Student: One glutamate stands out at this site, on an acidic helix where both antibody chains reach it. The target is an archaeal polymerase nucleotidyl transferase domain-containing protein, and the binder is an antibody Fv.

Target sequence: MHTLRRVDIGKREEILEEVEEFSGDLGERFNCEVYLYGSFVRGDIHEGSDIDLIIVGNFKERFFDRIGKILDLTDLPIEPLVYTRNEFDAMKRDNLFIKSVLKGARRLV

Starting design: VH: QVQLVQSGAEVKKPGASVKVSCKAFGYTFTDFKLHWVRQAPGQGLEWVGWINPDIGETNYAQKFQGRVTMTRDTSISTAYMELSRLRSDDTAVYYCARPQFGKDRKQIWGQGTMVTVSS VL: DIQMTQSPSSVSASVGDRVTIACRASESIRNFLNWYQQRPGKAPQLLIYAASKLASGVPSRFSGSGSGTDFTLTINSLQPEDFATYYCQQRYRLPYTFGGGTKLEIK

A model of the two together, with the target as the first chain:
């Protein structure tokens, strides 16, 4: 079971640097794209905020196994959604949630 | 002990091909991309490309596109870089490198393979 | 491609000196910058990642700073083992280009 840190709202920029570093590590390991969305992009964070990530790569595992794999690599309070490239391409066309979040998302990798 | 061990020095004529190997020890070979970097004598470092050993996906610097091929054999934890249509300005030491990951932040570099291209 | 420019190309210094090496990117790379040390005849070794963070086992006399386009590597109280060539590398966008290097020589 992965144990997550709480967000320190006074240190948003330090947390963003850690997220960017972690995202770079993911790209080196999984050859993936990483998108940050939600409150950290908007700047309206609070102590209970999660770090919302979309991770897109060539993953072989079942959906929840991918998420567990990513969560095991960090203690950052991330909420990862992990898609294959095919899944993500389809969702960009057809999924209202994905379409909406990508308009404001920040590509990290 | 984590290390990358490369094949020995090569001397080639212009127009030939060279294939350099890089064998991984002490870590799960398929968990990390493997980068190739070269350095001409007396010169700086130049990124050639990477391979994802798990799935075989590659990315090459445009300068090498069409002349470089990166492959791997996961059964022996070995990556390969083949450079074709060699020119004298391909003379360099070729390194493989595993990127840093996690809290230990340790990169691993092979010892380098000297490739000399002379007529 | 993102061009990385290092300065100076070489520097002479004495043991105990403070040395600063600059690296400039042709466009913003945020903090996606590595610094490497290469001793003669050896492979490069990572010193600094994410512009300012020390790699495992790197002495605290090394520090990095900067973001965007302008970065520095600083060596405080230079030691004999620090005489080497130093390279920056951006890892923001492929291809992951290196600076031209800075050779640090004993005075």
């Amino acid at each position: 079971m992965h144990t997550l840190r709480r967000v320190d709202i006074g240190k948003r920029e330090e947390i963003l640097e850690e997220v960017e570093e972690f995202s770079g590590d993911l790209g080196e390991r999984f050859n993936c794209e990483v998108y940050l969305y939600g409150s950290f992009v908007r700047g309206d964070i609070h102590e209970g905020s999660d770090i919302d990530l979309i991770i897109v790569g060539n993953f072989k595992e079942r959906f929840f196994d991918r998420i567990g794999k990513i969560l095991d690599l960090t203690d950052l309070p991330i909420e990862p959604l992990v898609y294959t490239r095919n899944e993500f391409d389809a969702m960009k066309r057809d999924n209202l949630f994905i379409k909406s979040v990508l308009k404001g998302a920040r590509r990290l990798v | 002990q984590v290390q990358l061990v490369q094949s020995g020095a090569e001397v080639k004529k212009p127009g030939a091909s060279v294939k350099v190997s890089c064998k991984a020890f002490g870590y799960t070979f398929t968990d990390f991309k493997l980068h190739w970097v070269r350095q001409a004598p007396g010169q700086g470092l130049e990124w050639v490309g990477w391979i994802n050993p798990d799935i075989g996906e590659t990315n090459y610097a445009q300068k090498f596109q069409g002349r470089v091929t990166m492959t791997r054999d996961t059964s022996i934890s070995t990556a390969y870089m083949e450079l074709s249509r060699l020119r004298s300005d391909d003379t360099a030491v070729y390194y493989c490198a595993r990127p840093q990951f996690g809290k230990d932040r340790k990169q691993i570099w092979g010892q380098g393979t000297m490739v000399t291209v002379s007529s | 491609d993102i061009q990385m420019t290092q300065s100076p190309s070489s520097v002479s210094a004495s043991v105990g000196d403070r040395v600063t090496i600059a690296c400039r990117a042709s466009e913003s790379i945020r903090n996606f910058l590595n610094w490497y040390q290469q001793r003669p005849g050896k492979a490069p070794q990572l010193l600094i990642y994410a512009a300012s963070k020390l790699a495992s086992g790197v002495p605290s006399r090394f520090s990095g700073s900067g973001s965007g386009t302008d970065f520095t590597l600083t060596i405080n109280s230079l030691q004999p083992e620090d005489f080497a060539t130093y390279y920056c590398q951006q890892r923001y966008r492929l291809p992951y280009t290196f600076g031209g290097g800075t050779k640090l020589e004993i005075k």

How does the antibody meet that glutamate?

Tutor: That is target E28, numbering sequentially along each chain, with no antibody numbering scheme. No binder here has been made or assayed; structures and outcomes alike are predictions. E28 forms a salt bridge with light-chain R91 and a hydrogen bond with heavy-chain H35. Its helix also carries E17, E20, E21 and D25.

Student: What happens with heavy-chain Q100D and light-chain R30N?

Tutor: The pair ranks lower than the starting design, which remains the current lead. Heavy-chain Q100, in CDR-H3, only grazes target D25. Light-chain R30, in CDR-L1, forms a salt bridge with target E20, though it lies near the like charge of target R106. Adding an acid and removing a base plausibly suits this helix poorly, but the variant cannot be placed reliably, so its contacts are unknown.

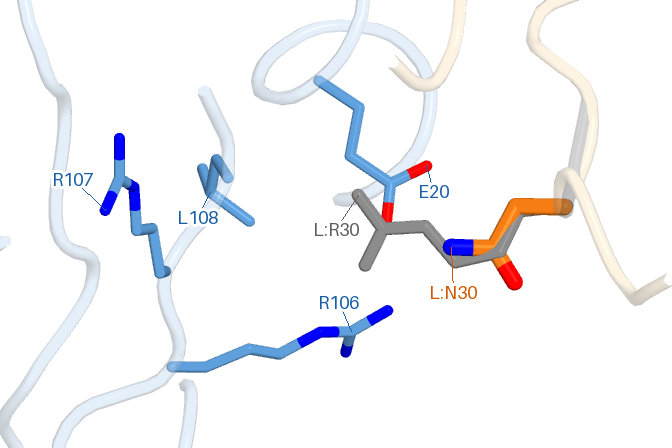
Light-chain R30N, overlaid on the earlier pose, with the old side chain gray, the new one orange, and target E20, R106, R107 and L108 blue. Here and below, any dashes link polar atoms that lie close in one sampled model; some don't hold up in repeat predictions, and the text doesn't count them.

Student: And heavy-chain Q100F with light-chain R30S?

Tutor: This is also predicted to impair binding, and is dropped. Again no dependable pose emerges. Both trials remove the arginine that pairs with target E20, which suggests a shared cause, although neither separates it from the heavy-chain substitution.

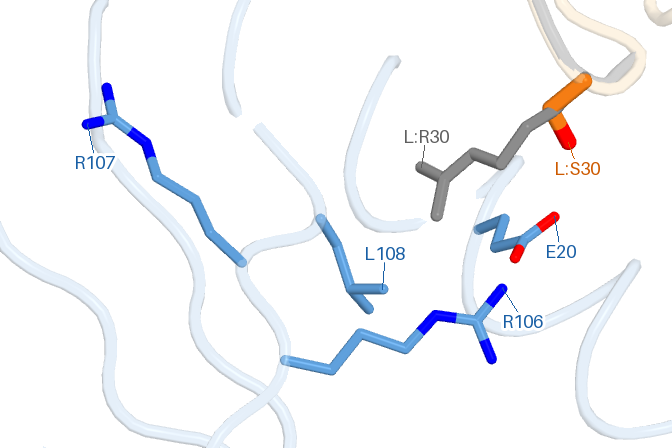
Light-chain R30S, overlaid on the earlier pose, beside target E20, R106, R107 and L108.

Student: What does heavy-chain K33A do?

Tutor: The modelled interaction gets much stronger, and this becomes the current lead. The CDR-H1 lysine lies against target E28 and hydrogen bonds to the backbones of target G27 and E28, whereas alanine just brushes E28 and R29. A couple of contacts elsewhere disappear, but heavy-chain H35 now rests against E28, and heavy-chain W50 reaches the E28 backbone and target F30. A small side chain seems to let its neighbours settle closer.

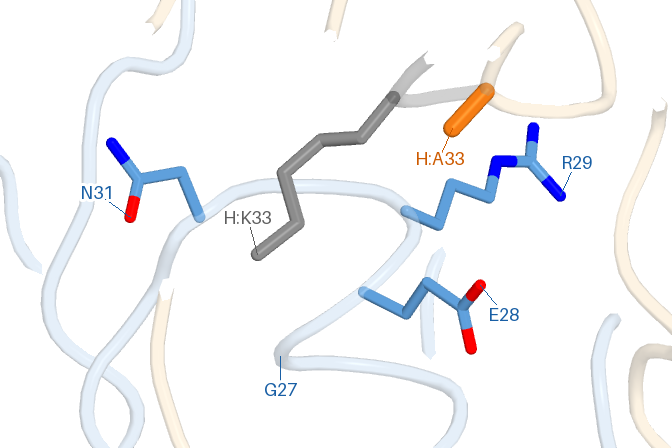
Heavy-chain K33A with target G27, E28, R29 and N31.

Student: How about heavy-chain F29E?

Tutor: It is computed to be unfavorable, so the phenylalanine stays. Neither residue at this CDR-H1 position touches the target consistently. Yet heavy-chain F101 loses target L26, and heavy-chain G102 and light-chain R91 lose contacts with target D25, while heavy-chain D54 gains a hydrogen bond to target K60. Perhaps the phenylalanine supports the loop from within, where a charge would fit badly.

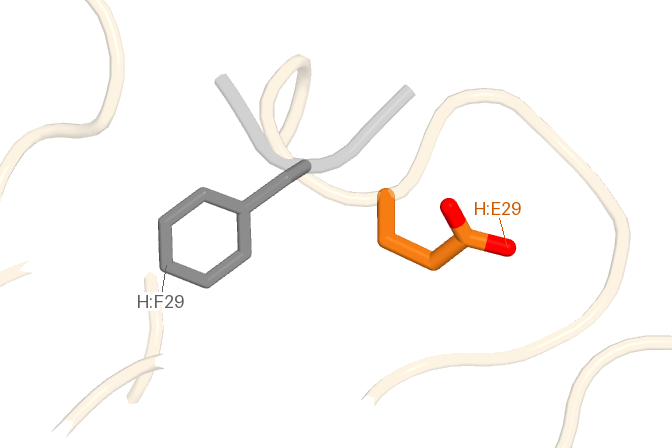
Heavy-chain F29E, with no target residue near enough to draw.

Student: Suppose we combine heavy-chain D31Y and light-chain N31R.

Tutor: That variant is expected to be a weaker binder, and neither substitution is kept. In CDR-H1, tyrosine preserves the backbone hydrogen bond to target R29 but gives up the aspartate's salt bridge. In CDR-L1, asparagine skims target E20, while arginine finds no lasting partner here. The lost charge pair may explain the result.

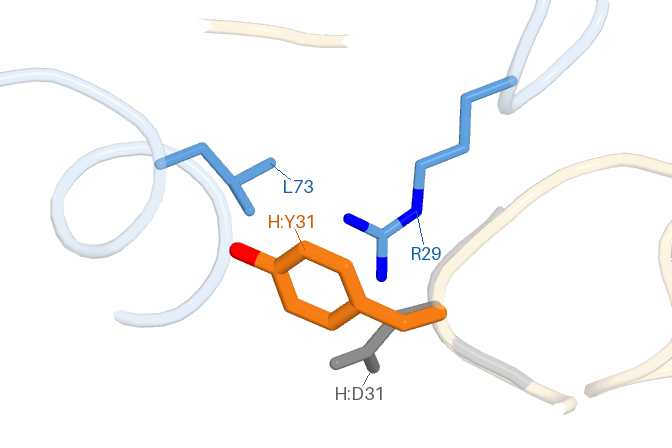
Heavy-chain D31Y with target R29 and L73.

Student: What comes of heavy-chain N52Y?

Tutor: It ranks lower than the current lead. The CDR-H2 asparagine makes only glancing contact with target R29 and F30; tyrosine leans on F30 and hydrogen bonds to target K69. However, heavy-chain W50 loses its contacts with F30 and the target E28 backbone, and heavy-chain H35 shifts its hydrogen bond to that backbone. The larger ring may win its contacts at a neighbour's expense.

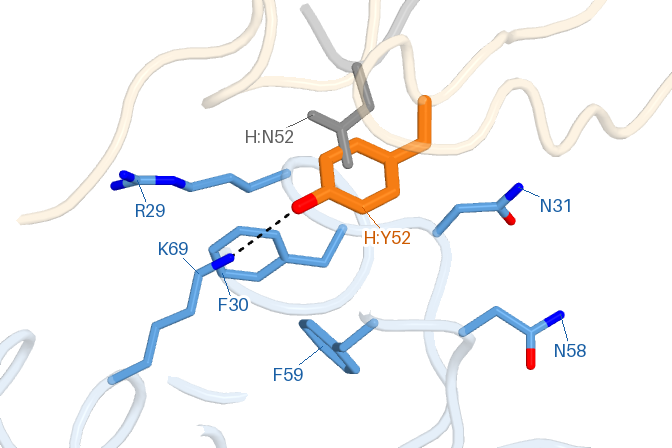
Heavy-chain N52Y among target R29, F30, N31, N58, F59 and K69.

Student: And light-chain A50K together with light-chain Y96F?

Tutor: The modelled interaction gets much weaker, and the pair is discarded. A50, in CDR-L2, has no regular target contact in the current lead, while Y96, in CDR-L3, lies against target E28. The variant's placement is uncertain, so crowding by lysine and loss of the tyrosine hydroxyl are only possible explanations.

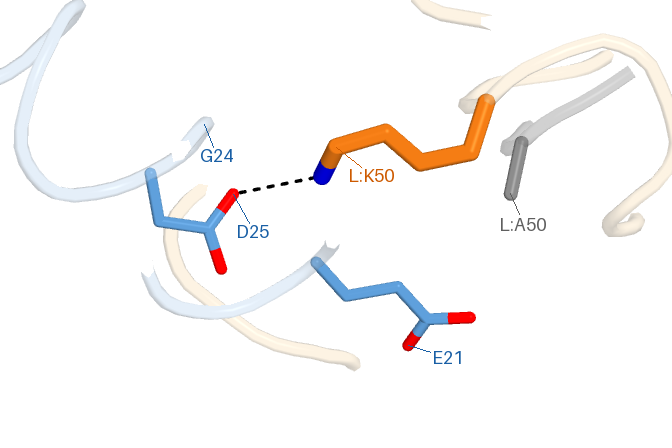
Light-chain A50K with target E21, G24 and D25.

Student: What about heavy-chain F101I and R105G?

Tutor: They are predicted to impair binding severely, leaving the current lead in place. In CDR-H3, F101 nestles against target D25, L26, R29 and L73, and R105 forms salt bridges with target E21 and D25. The variant has no trustworthy pose. Giving up both a broad ring and a complementary charge is probably costly, though their shares cannot be separated.

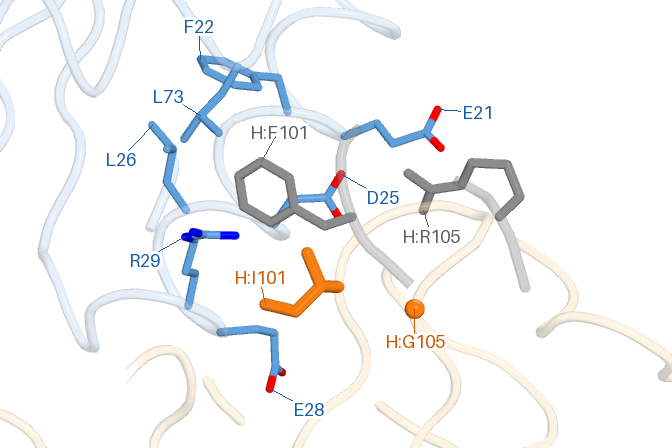
Heavy-chain F101I and R105G with target E21, F22, D25, L26, E28, R29 and L73.

Student: How do light-chain N31R and F32Q fare?

Tutor: This variant ranks higher and becomes the current lead, retaining heavy-chain K33A. Where asparagine hardly reaches target E20, arginine forms a salt bridge with it and lies along target E17. Phenylalanine touches target E20, G24 and V109; glutamine keeps V109 and hydrogen bonds to the backbones of target E20 and L108. The heavy chain adjusts too, with F32 and A33 gaining contacts to target R29 as D31 loses its salt bridge. Since the same arginine finds no partner in its earlier trial, glutamine may help position it, but the credit belongs to the pair.

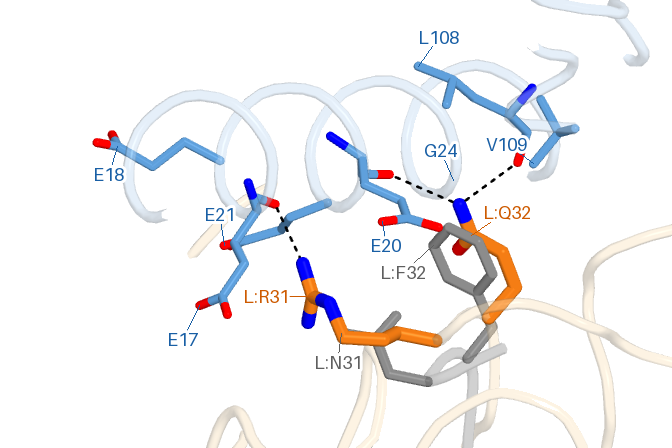
Light-chain N31R and F32Q with target E17, E18, E20, E21, G24, L108 and V109.

Student: What follows from heavy-chain F32Y with light-chain R31G?

Tutor: The combination is computed to be strongly unfavorable and is not kept. Tyrosine loses the phenylalanine's contact with target R29, and glycine gives up target E17 and the salt bridge to E20. Heavy-chain R105 regains salt bridges to target E21 and D25 that the current lead lacks, apparently without making up for losses on both chains.

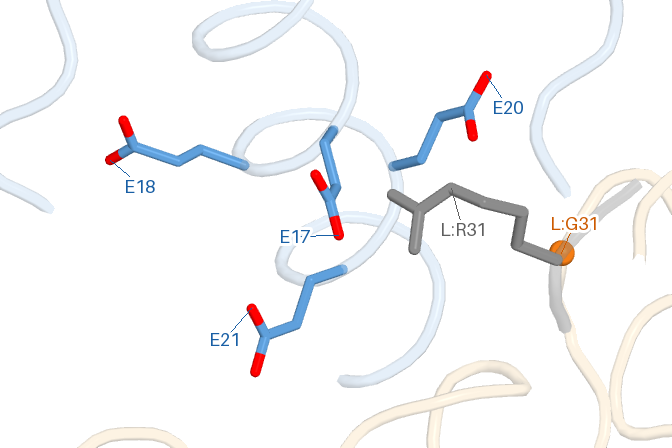
Light-chain R31G with target E17, E18, E20 and E21.

Student: And heavy-chain F101W alone?

Tutor: Predicted binding is about the same, so phenylalanine stays. Both rings contact target F22, D25, L26, R29 and L73. This partly hydrophobic patch seems to accept a larger aromatic without rewarding it.

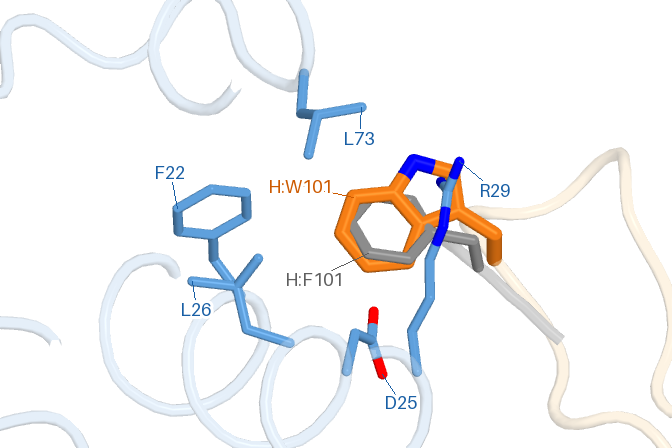
Heavy-chain F101W with target F22, D25, L26, R29 and L73.

Student: What do light-chain R31W and Y49W give?

Tutor: The result is expected to be a far weaker binder, and the current lead stands. R31 pairs with target E20, and the framework residue Y49 touches and hydrogen bonds to target E21. Tryptophan offers neither the charge nor the hydroxyl, and its bulk may suit this acidic surface poorly. With no reliable pose, that remains an inference.

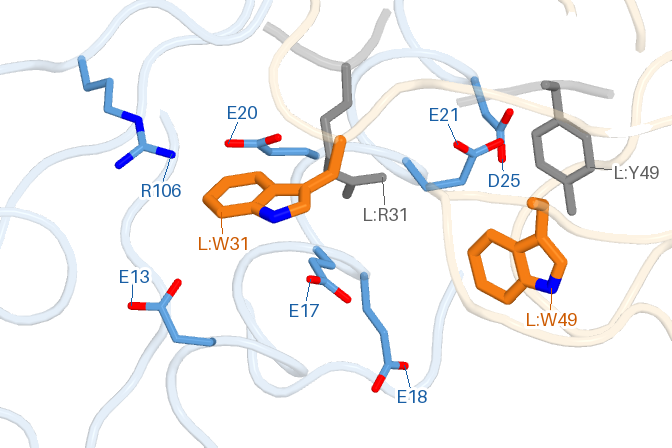
Light-chain R31W and Y49W with target residues including E17, E20, E21, D25 and R106.

Student: How about heavy-chain F32P plus light-chain Y92W?

Tutor: The modelled interaction gets weaker, so neither carries forward. Proline still meets target R29 and adds target F30, while heavy-chain D31 trades its backbone hydrogen bond to R29 for a salt bridge. In CDR-L3, tyrosine hydrogen bonds to the target R107 backbone and covers L108 and V109, but tryptophan keeps only L108. Either that poorer fit or proline's constraint on the loop could be responsible.

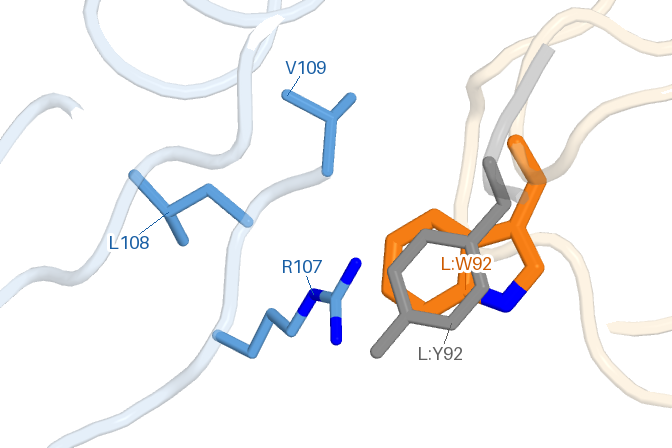
Light-chain Y92W with target R107, L108 and V109.

Student: What is the effect of light-chain R91E?

Tutor: It ranks far lower, and arginine stays. This CDR-L3 residue forms salt bridges with target D25 and E28, lies over G24 and hydrogen bonds to the E21 backbone. The variant cannot be positioned with confidence, but glutamate would likely turn that attraction into repulsion. Here a single substitution accounts for the result.

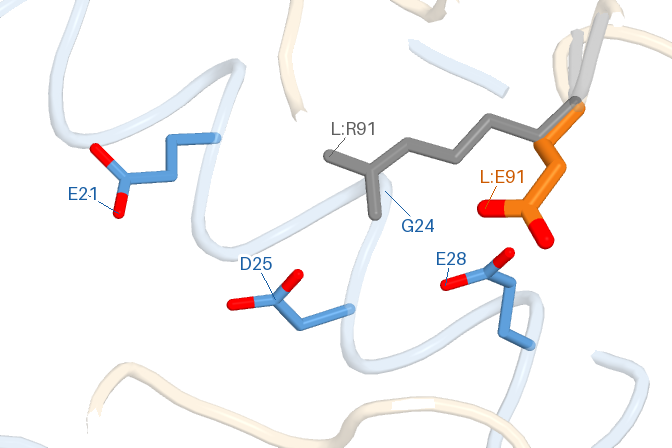
Light-chain R91E, overlaid on the earlier pose, beside target E21, G24, D25 and E28.

Student: And heavy-chain H35R with light-chain R93Y?

Tutor: Together they are computed to be roughly neutral, and the current lead is unchanged. Heavy-chain R35 forms a salt bridge with target E28, replacing histidine's hydrogen bond to its backbone. Light-chain Y93 removes a like charge near target R107, but also the contact with it. Nearby heavy-chain contacts reshuffle, and gains and losses may cancel.

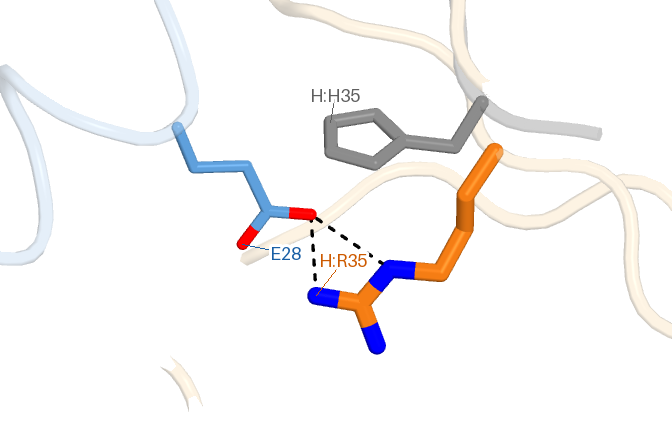
Heavy-chain H35R with target E28.

Student: What about light-chain Y92F?

Tutor: It ranks about level with the current lead, which keeps tyrosine. Phenylalanine loses the hydrogen bond to the target R107 backbone but sits against R107, L108 and V109. The ring appears to matter more than its hydroxyl.

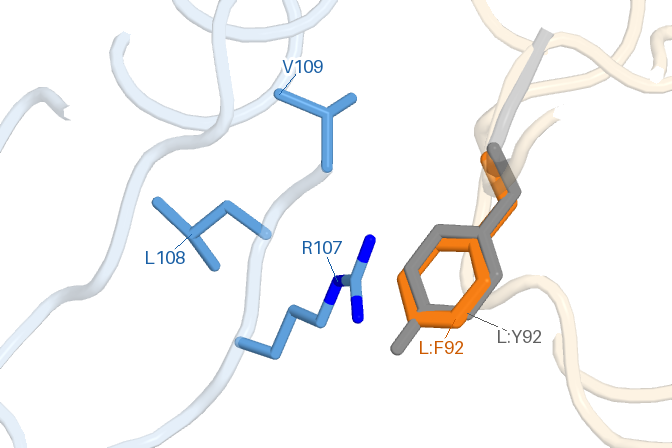
Light-chain Y92F with target R107, L108 and V109.

Student: Which design comes out best overall?

Tutor: The one with heavy-chain K33A and light-chain N31R and F32Q. It is expected to be a much stronger binder than the start, and its interface is predicted with confidence.

Final design: VH: QVQLVQSGAEVKKPGASVKVSCKAFGYTFTDFALHWVRQAPGQGLEWVGWINPDIGETNYAQKFQGRVTMTRDTSISTAYMELSRLRSDDTAVYYCARPQFGKDRKQIWGQGTMVTVSS VL: DIQMTQSPSSVSASVGDRVTIACRASESIRRQLNWYQQRPGKAPQLLIYAASKLASGVPSRFSGSGSGTDFTLTINSLQPEDFATYYCQQRYRLPYTFGGGTKLEIK

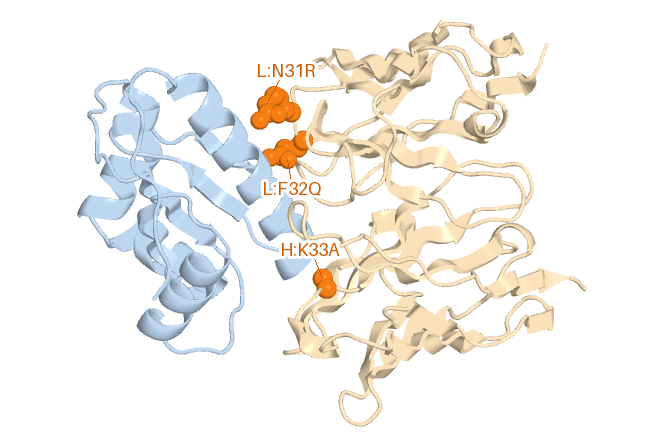
The whole final complex, with the target pale blue, the binder pale orange and the side chains that differ from the start as orange spheres.

Student: So what does this target want from a binder?

Tutor: The predictions favor well-placed positive charges and hydrogen bond donors along the acidic helix: light-chain R91 at target D25 and E28, light-chain R30 and the R31 and Q32 pair around target E20, and light-chain Y49 at target E21. Of these, only R91 is varied alone. Charge does not help everywhere, since heavy-chain position 33 favors small alanine over lysine.

Aromatic rings cover the less polar patches, with phenylalanine or tryptophan at heavy-chain 101 against target F22, L26 and L73, and tyrosine or phenylalanine at light-chain 92 against target L108 and V109. The predictions argue against glutamate at light-chain 91 or heavy-chain 29, a bulky tyrosine at heavy-chain 52, and combinations that strip away the arginines facing the helix.